# Antibody substitutions against a HicB family antitoxin

The target is a type II toxin-antitoxin system HicB family antitoxin from the PVC group.

Target sequence: MKTLFDYQVACRRDDNGSFAAYAPALTGCHAIGETPEAAQSELHHVFDMIVEEYREQGKPLPADDDLPPARSG

Starting Fv, with heavy (HC) and light (LC) chains each numbered sequentially: VH: EVQLVESGGSVVQPGRALRLSCAASGITLSKKVLYWVRQAPGKGLEWLGYINGRNGYTYYADSVKGRFTISRDNSKNTLYLQMNSLRIEDTAVYYCAKIPFLAVAGPNSKNVWGQGTTVTVSS VL: QSVLTQPRSVSGSPGQSVTISCTGTSSDVGYLDYVSWYQQHPGKAPKFMIYDVSKRPSGVPDRFSGSKSGNTASLIISGLQAEDEADYYCSSEGPGLTTVFGGGTQLTVL

Predicted complex (target, then binder):
């Protein structure tokens, strides 16, 4: 039911010049790429795999309005 | 009863190619993310990469990127590892595995490994 | 060098407790949020023992426990038995759902 468009997504530059894309409400939903576009493309693939794992576990996806853990990424 | 069975390991010379297979039963690969992991003699476990069986998306460890390719044939319920430009350092037991994503794992999460298949790269 | 560092070997006597450490670098603190542990007997595939730092899969005895403090995760094995003699690996999950293993620790039960 939910898609990645239902989540806030952030993208930032890492110290090594690569880019991290992530959805703070979904623990483990982050990816690295050489450009912002590459990181966001990888994030879609990661999101698909996380959704499949939630489905396998019989768990609902977390809502985006939950506060994420304090960790970045 | 979930089982993963690797095959195709052999003795090959450096620079050659080899394809490993992982036959699955008790699960449907088109709905799973599967891993390849290897272990050199007397050494630790090394993750090589994964494939999303649904859409074929792959990701590789830096140590094998560009030389190894993971693929699957969902009609045969089989995972493959194509290894090109083999080096002596690729000598290892190769495992396929279903490993849960750690952030989502629960008490009923399945973690299934095959028995491994041995690749020896030797002149 | 390995991202996750384990001691090469540890030993203990039957009935005692041992602790196996798994240390990341300070830049890898996020990798230790979701540490898992595997047991591997010679010639066998690894067995999943601990996930999410301290949780046990079904069927794993409660004498196996895990913890984390700062940049170090620990596997604690109490009431050592002869069959606990094996290699133990910590593992963590990184960006892109990638996986890293520690170098492994050989446990000897004397």
């Amino acid at each position: 039911m939910k898609t990645l468009f239902d989540y806030q997504v952030a993208c930032r530059r890492d110290d090594n010049g690569s880019f991290a894309a992530y959805a703070p409400a979904l623990t483990g939903c982050h990816a690295i790429g050489e450009t912002p576009e590459a990181a966001q493309s990888e994030l879609h693939h990661v999101f698909d795999m996380i959704v499949e794992e939630y489905r396998e576990q019989g768990k609902p996806l977390p809502a985006d309005d939950d506060l994420p853990p304090a960790r970045s990424g | 009863e979930v089982q993963l069975v690797e095959s195709g390991g052999s003795v090959v010379q450096p620079g050659r190619a080899l394809r490993l297979s992982c036959a699955a039963s008790g699960i449907t690969l088109s709905k799973k993310v599967l891993y390849w992991v290897r272990q050199a003699p007397g050494k630790g476990l090394e993750w090589l990469g994964y494939i999303n069986g649904r859409n074929g998306y792959t990701y590789y460890a830096d140590s094998v990127k560009g030389r190894f390719t993971i693929s699957r044939d969902n009609s045969k319920n089989t995972l493959y590892l194509q290894m090109n430009s083999l080096r002596i350092e690729d000598t290892a037991v190769y495992y396929c595995a279903k490993i849960p994503f750690l952030a989502v794992a629960g008490p009923n999460s399945k973690n299934v490994w095959g028995q491994g298949t041995t690749v020896t790269v030797s002149s | 060098q390995s991202v996750l560092t384990q001691p090469r070997s540890v030993s203990g006597s039957p009935g005692q407790s041992v602790t196996i450490s798994c240390t990341g670098t300070s830049s890898d603190v996020g990798y230790l949020d979701y540490v898992s542990w595997y047991q591997q007997h010679p010639g066998k595939a690894p067995k999943f023992m601990i996930y999410d730092v301290s949780k046990r899969p079904s069927g794993v005895p409660d004498r196996f426990s895990g913890s984390k403090s700062g940049n170090t995760a620990s596997l604690i094995i109490s009431g050592l038995q002869a069959e606990d003699e094996a290699d133990y690996y910590c593992s963590s999950e990184g960006p892109g759902l990638t996986t890293v293993f520690g170098g492994g620790t050989q446990l000897t039960v004397l």

All structures and outcomes here are computed, and none has been checked by experiment.

## 1. HC Phe101→His + LC Asp33→Trp

In the starting design, the first reference, HC Phe101 (CDR-H3) rests against target Met49 and Glu53, and LC Asp33 (CDR-L1) forms a salt bridge with target Arg71. Predicted affinity falls sharply. The variant cannot be placed reliably on the target, so its contacts offer no explanation.

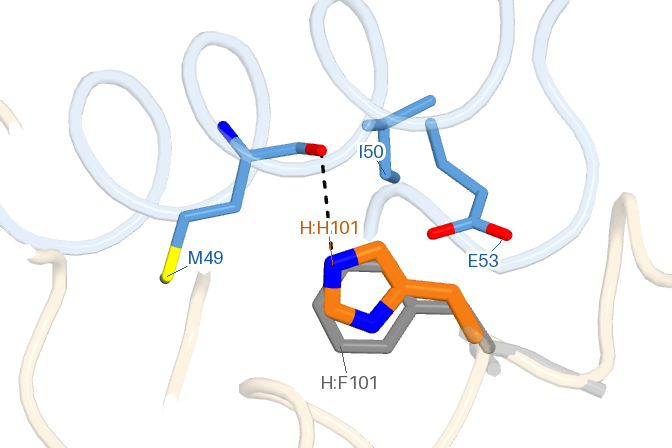
HC Phe101→His beside target Met49, Ile50 and Glu53, with the old side chain gray, the new one orange and target residues blue. Each close-up shows one of several predicted models, with close polar atoms joined by dashes; the text counts only contacts that most of the models share.

## 2. HC Ser109→Asn + LC Pro95→Tyr

HC Ser109 (CDR-H3) hydrogen-bonds to target Gln57, and LC Pro95 (CDR-L3) lies against target strand residues His30 and Ile32. The pair is computed to be strongly unfavorable. Asn109 only grazes Gln57, while Tyr95 adds target Ala20 and Ala31. Losing proline's rigidity may outweigh the wider contact, though neither substitution is isolated.

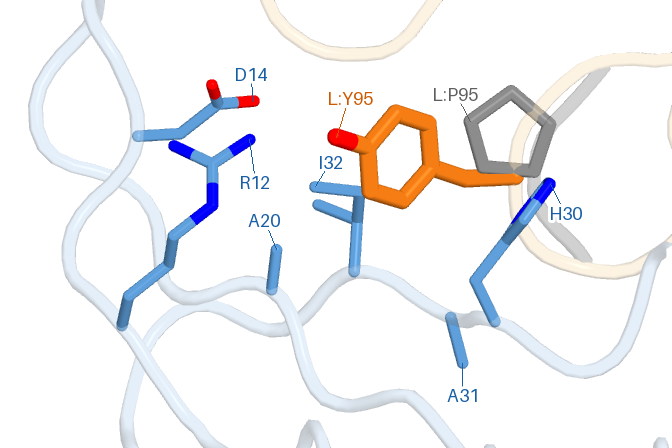
LC Pro95→Tyr near target Ala20, His30, Ala31 and Ile32.

## 3. HC Lys32→Arg + HC Val104→Gly

HC Lys32 (CDR-H1) lies against target Glu56 in a salt bridge. HC Val104 (CDR-H3) covers target Glu53 and Tyr54, and its backbone hydrogen-bonds to target Lys59. The variant is inferior by the score. Arg32 keeps the bridge, but Gly104 hardly reaches the target, making lost nonpolar cover the likelier cost.

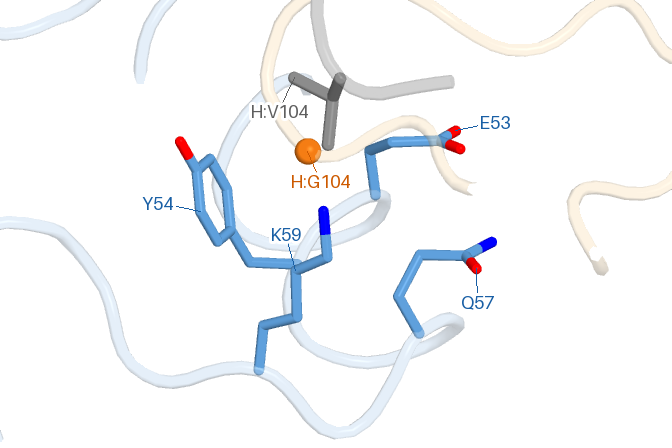
HC Val104→Gly beside target Glu53, Tyr54, Gln57 and Lys59.

## 4. HC Tyr50→Phe + HC Asn55→Ile

In CDR-H2, Tyr50 touches target Met49, and Asn55 skims target His45 and Asp48. Predicted affinity drops steeply. Phe50 still meets Met49, and Ile55 makes no lasting contact. These small differences do not explain the loss.

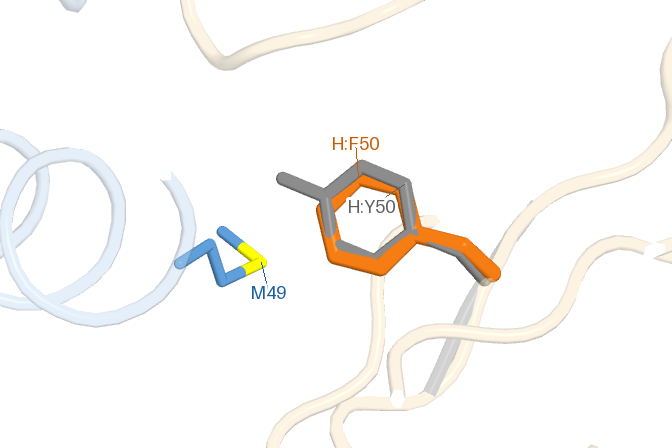
HC Tyr50→Phe beside target Met49.

## 5. HC Lys31→Gly

HC Lys31 (CDR-H1) only brushes target Glu52 and Glu56. The substitution is computed to be favorable, and this variant becomes the reference. Gly31 stays marginally near Glu52, while target Gln57 trades its hydrogen bond with HC Ser109 for contact with HC Val104. The benefit may be indirect, through how the loops settle.

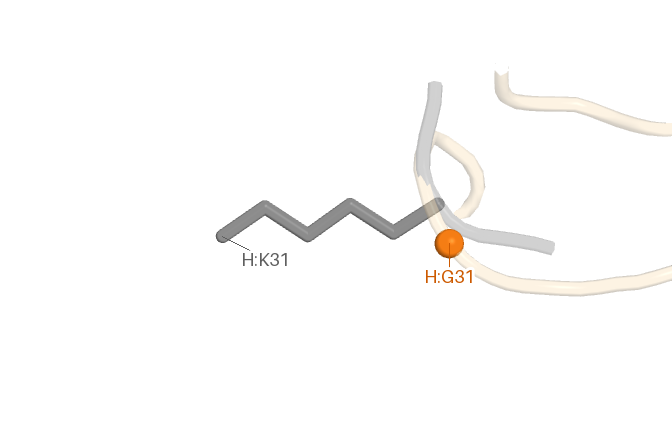
HC Lys31→Gly, with no target residue close enough to draw.

## 6. HC Val104→Leu

HC Val104 now touches target Glu53, Tyr54 and Gln57, with its backbone bonded to target Lys59. Predicted affinity is about level, and the reference stays. Leucine retains Glu53 and Tyr54 and moves the backbone bond to Gln57, suggesting that either aliphatic side chain covers this patch adequately.

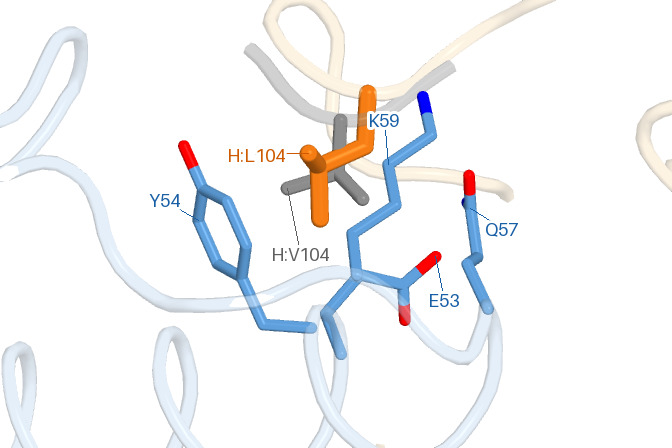
HC Val104→Leu beside target Glu53, Tyr54, Gln57 and Lys59.

## 7. HC Val33→Ser + HC Gly106→Ser

HC Val33 (CDR-H1) sits against target Met49, while HC Gly106 (CDR-H3) has no stable partner. By the score, the variant is far inferior. Ser33 hydrogen-bonds to target Glu52 and Ser106 meets target Gln57, but the pose shifts. HC Asn52 and Tyr57 leave Met49, and HC Lys98 loses its salt bridge to target Glu53. The new bonds apparently cannot repay that disruption.

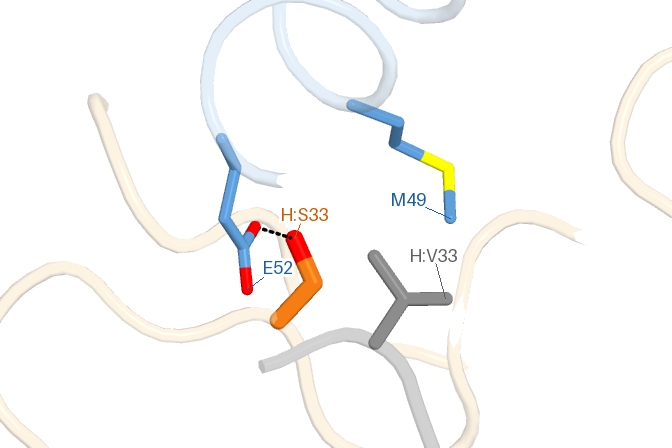
HC Val33→Ser near target Met49 and Glu52.

## 8. HC Tyr59→Lys + LC Thr99→Gln

HC Tyr59 (CDR-H2) grazes target Glu42, and LC Thr99 (CDR-L3) has no regular contact. Predicted affinity rises, and both substitutions enter the reference. HC Lys59 forms a salt bridge with Glu42, which loses its hydrogen bond to HC Tyr57, and HC Ser109 regains its bond to target Gln57. Since Gln99 remains off the target, the charge pair is the likelier cause.

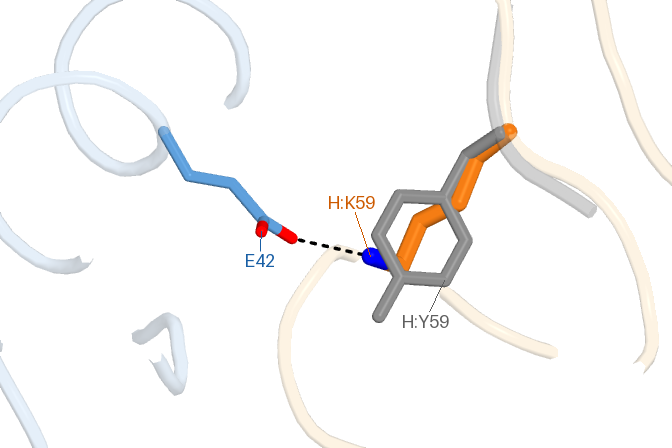
HC Tyr59→Lys beside target Glu42.

## 9. HC Val104→Trp + LC Gly94→Ile

HC Val104 lies against target Glu53 and Tyr54, and LC Gly94 (CDR-L3) skims target His30. The combination is computed to be unfavorable. Trp104 extends to target Thr27 and Ile50, while Ile94 makes no lasting contact. HC Arg54 loses a salt bridge to target Asp48 and approaches the like-charged target Arg55. The bulky indole may nudge the interface out of register.

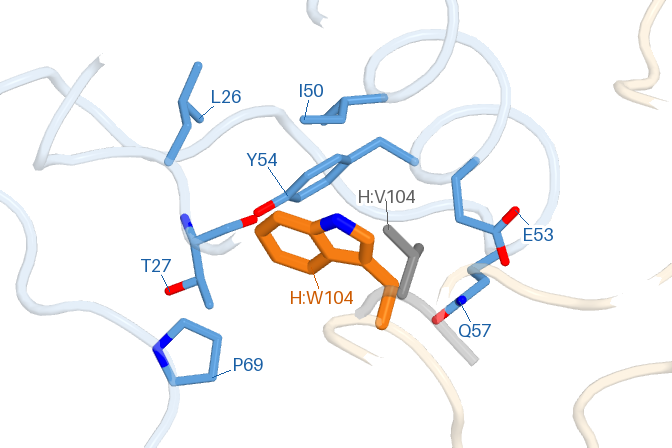
HC Val104→Trp among target Thr27, Ile50, Glu53, Tyr54 and Gln57.

## 10. HC Ala103→Val + LC Gly94→Tyr

HC Ala103 (CDR-H3) touches target Thr27, and LC Gly94 lies just within reach of target His30. The score is essentially unchanged, so neither is kept. Val103 holds the Thr27 contact, and Tyr94 does not engage the target. LC position 94 seems to tolerate bulk, which points toward tryptophan as the cost in variant 9.

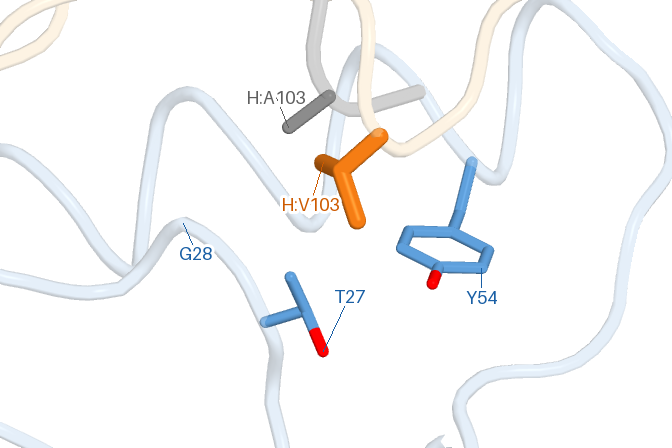
HC Ala103→Val near target Thr27, Gly28 and Tyr54.

## 11. HC Phe101→His + LC Tyr34→Phe

HC Phe101 contacts target Met49 and Glu53, and LC Tyr34 (CDR-L1) contacts target Thr27. The pair is computed to be neutral, and the reference stands. His101 meets target Gly28, Ile50 and Glu53, while Phe34 keeps Thr27, so a ring seems sufficient at each site. This casts suspicion on LC Asp33→Trp in variant 1, although the background has since changed.

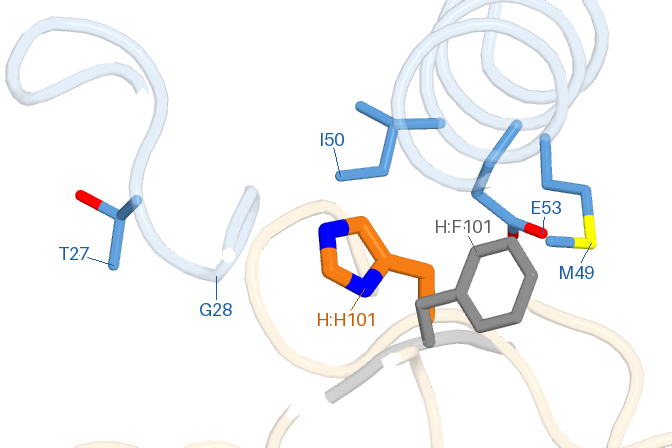
HC Phe101→His among target Gly28, Met49, Ile50 and Glu53.

## 12. HC Val33→Phe + LC Leu97→Met

HC Val33 touches target Met49, and LC Leu97 (CDR-L3) covers target Val46, Met49 and Ile50. Predicted affinity falls a long way. Phe33 adds target Asp48, and Met97 trades Ile50 for target His45, but HC Tyr50, Asn52 and Tyr57 all lose Met49. The reshaped side chains probably disturb the fit around this methionine, and either could be responsible.

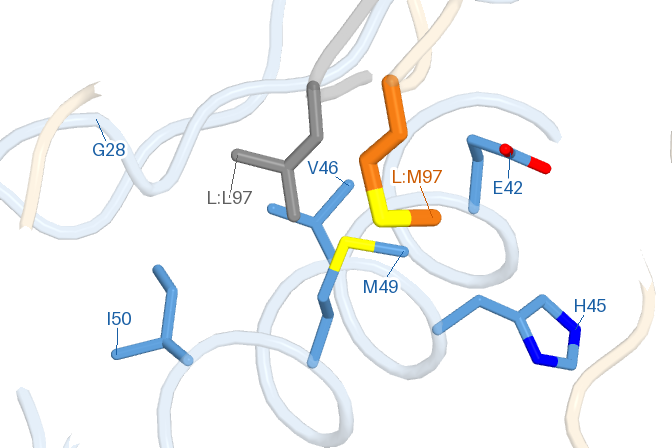
LC Leu97→Met near target His45, Val46, Met49 and Ile50.

## 13. HC Arg54→Glu + LC Gly96→Leu

HC Arg54 (CDR-H2) forms a salt bridge with target Asp48, and LC Gly96 (CDR-L3) hydrogen-bonds to target His30, backbone to backbone. The variant roughly ties the reference by the score and is not kept. Glu54 disengages, while Leu96 preserves the backbone bond and adds target Ala31, Ile32 and Glu42. A loss and a gain may cancel, or both may be minor.

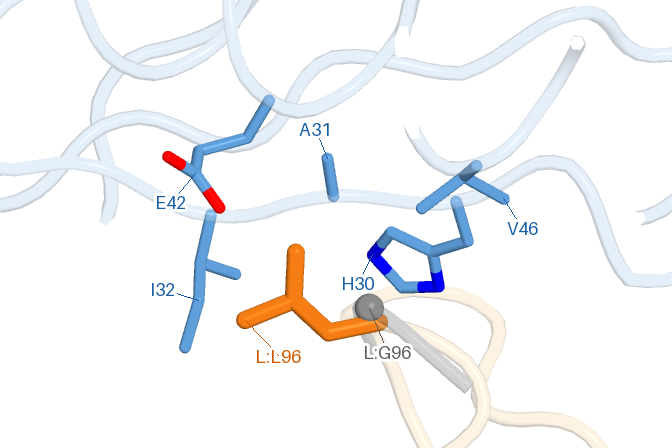
LC Gly96→Leu beside target His30, Ala31, Ile32 and Glu42.

## 14. HC Lys32→Thr + HC Ala105→Val

HC Lys32 rests against target Glu56, and HC Ala105 (CDR-H3) brushes target Lys59. The variant is superior by the score and becomes the reference. Neither new side chain makes much contact. However, HC Phe101 gains target Ile50, HC Arg54 settles against target Glu52, and HC Ala103 exchanges target Thr27 for a backbone hydrogen bond to target Tyr54. The two β-branched residues may help shape their loops, but their contributions cannot be separated.

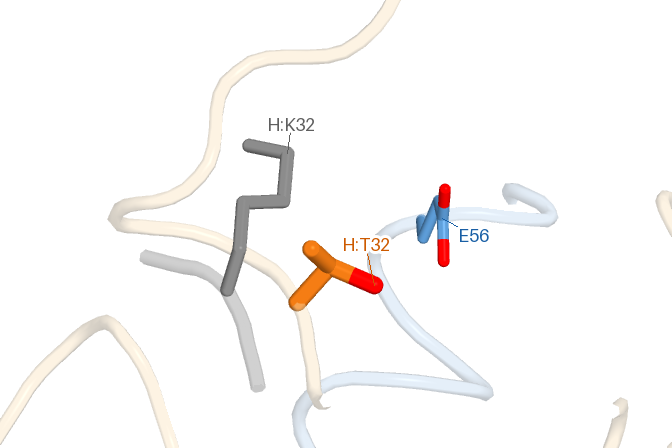
HC Lys32→Thr near target Glu56.

## 15. HC Phe101→Arg + HC Gly106→Val

HC Phe101 now spans target Met49, Ile50 and Glu53, and HC Gly106 stays off the target. Predicted affinity falls. Arg101 keeps only Glu53, Val106 grazes target Gln57 and Lys59, and HC Val104 loses its backbone bond to that lysine. Uncovering the hydrophobic patch is a plausible cost, as is restricting the loop at its glycine.

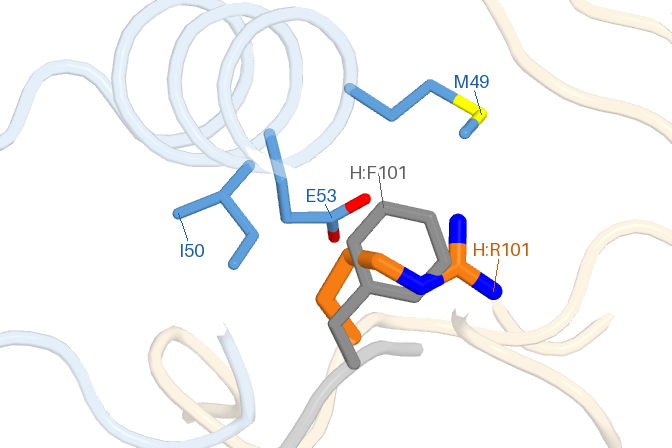
HC Phe101→Arg beside target Met49, Ile50 and Glu53.

## 16. HC Gly31→His

HC Gly31 lies at the edge of contact with target Glu52. The substitution is computed to make little difference and is not adopted. His31 only skims target Glu52 and Glu56. Glycine itself therefore seems unnecessary, and the gain in variant 5 may have come from removing lysine.

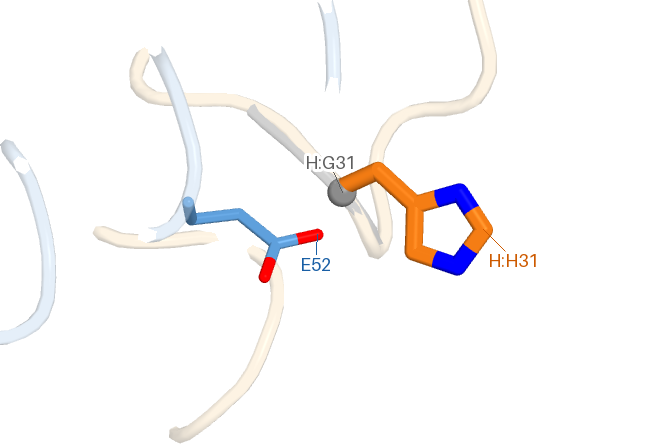
HC Gly31→His near target Glu52.

## 17. HC Ser109→Met

HC Ser109 now makes only glancing contact with target Gln57. Predicted affinity holds steady, as does the reference. Met109 is equally peripheral, and HC Val104 loses its backbone bond to target Lys59 at no clear cost. Tolerance here suggests that LC Pro95→Tyr was the larger problem in variant 2.

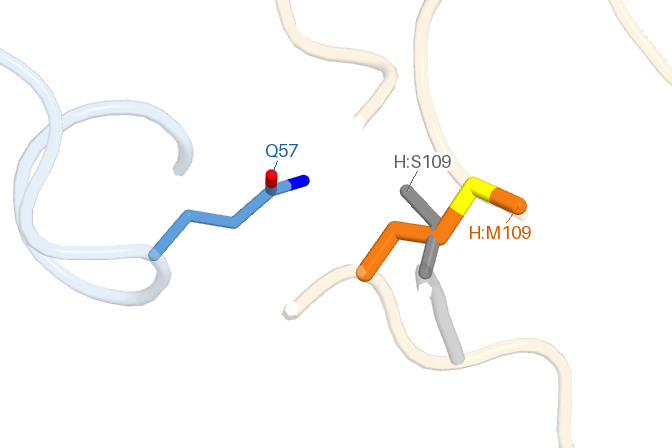
HC Ser109→Met near target Gln57.

## 18. HC Val104→His + LC Asp33→Glu

HC Val104 covers target Glu53, Tyr54 and Gln57, while LC Asp33 now only brushes target Arg71. The variant is inferior by the score. His104 hydrogen-bonds to target Thr27, Tyr54 and Gln57 but gives up Glu53, and HC Ala103 loses its bond to Tyr54. Glu33 has no stable contact. As with tryptophan, a ring at HC position 104 may reach toward Thr27 at its neighbors' expense.

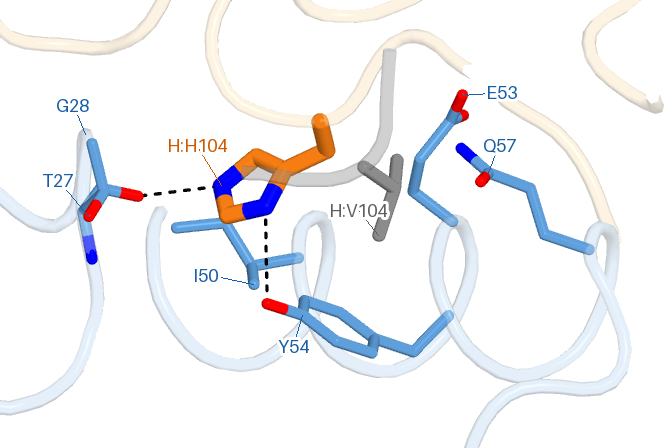
HC Val104→His among target Thr27, Ile50, Glu53, Tyr54 and Gln57.

## The final design

Variant 14 is the best overall and is far superior to the start by the score, with a confidently predicted interface. It carries HC Lys31→Gly + HC Lys32→Thr + HC Tyr59→Lys + HC Ala105→Val + LC Thr99→Gln.

Final sequence: VH: EVQLVESGGSVVQPGRALRLSCAASGITLSGTVLYWVRQAPGKGLEWLGYINGRNGYTKYADSVKGRFTISRDNSKNTLYLQMNSLRIEDTAVYYCAKIPFLAVVGPNSKNVWGQGTTVTVSS VL: QSVLTQPRSVSGSPGQSVTISCTGTSSDVGYLDYVSWYQQHPGKAPKFMIYDVSKRPSGVPDRFSGSKSGNTASLIISGLQAEDEADYYCSSEGPGLTQVFGGGTQLTVL

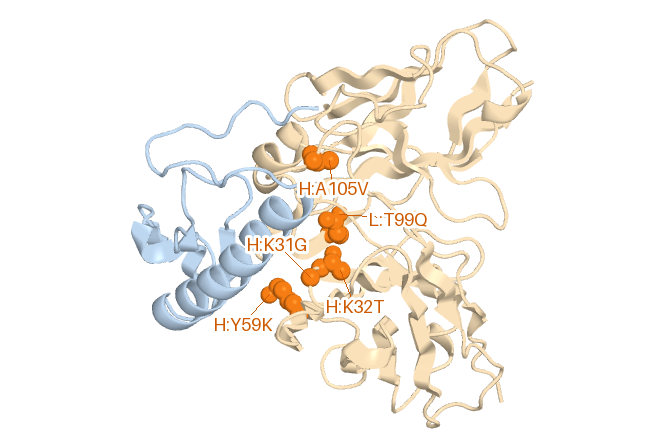
The final complex, with the target pale blue, the binder pale orange and side chains that differ from the start as orange spheres.

## What the predictions favor

The predictions favor a close fit around helical target Met49, supplied by HC Val33, Tyr50, Asn52, Tyr57 and Phe101 with LC Leu97. Both variants that replace HC Val33 break up this group and are computed to be strongly unfavorable, though each carries a second substitution. HC position 101 suits a ring, phenylalanine or histidine. HC position 104 suits valine or leucine against target Glu53 and Tyr54.

Along the acidic helix, the favored design pairs HC Lys59 with target Glu42, HC Lys98 with target Glu53 and Glu56, and HC Arg54 with target Asp48 and Glu52, although that arginine may be replaceable. Positive charge is not useful everywhere, since predicted affinity rises when the peripheral lysines of CDR-H1 are replaced. At the target strand, the predictions favor keeping LC Pro95 against His30, Ala31 and Ile32, along with the backbone bond from LC position 96 to His30.

Paired substitutions leave individual blame uncertain, but the predictions argue against glycine or rings at HC 104, arginine at HC 101, replacing HC Gly106, and bulky aromatics at LC 33 or LC 95. They also disfavor combining HC Tyr50→Phe with HC Asn55→Ile. Extra contacts at one position tend not to raise predicted affinity when they displace those of its neighbors.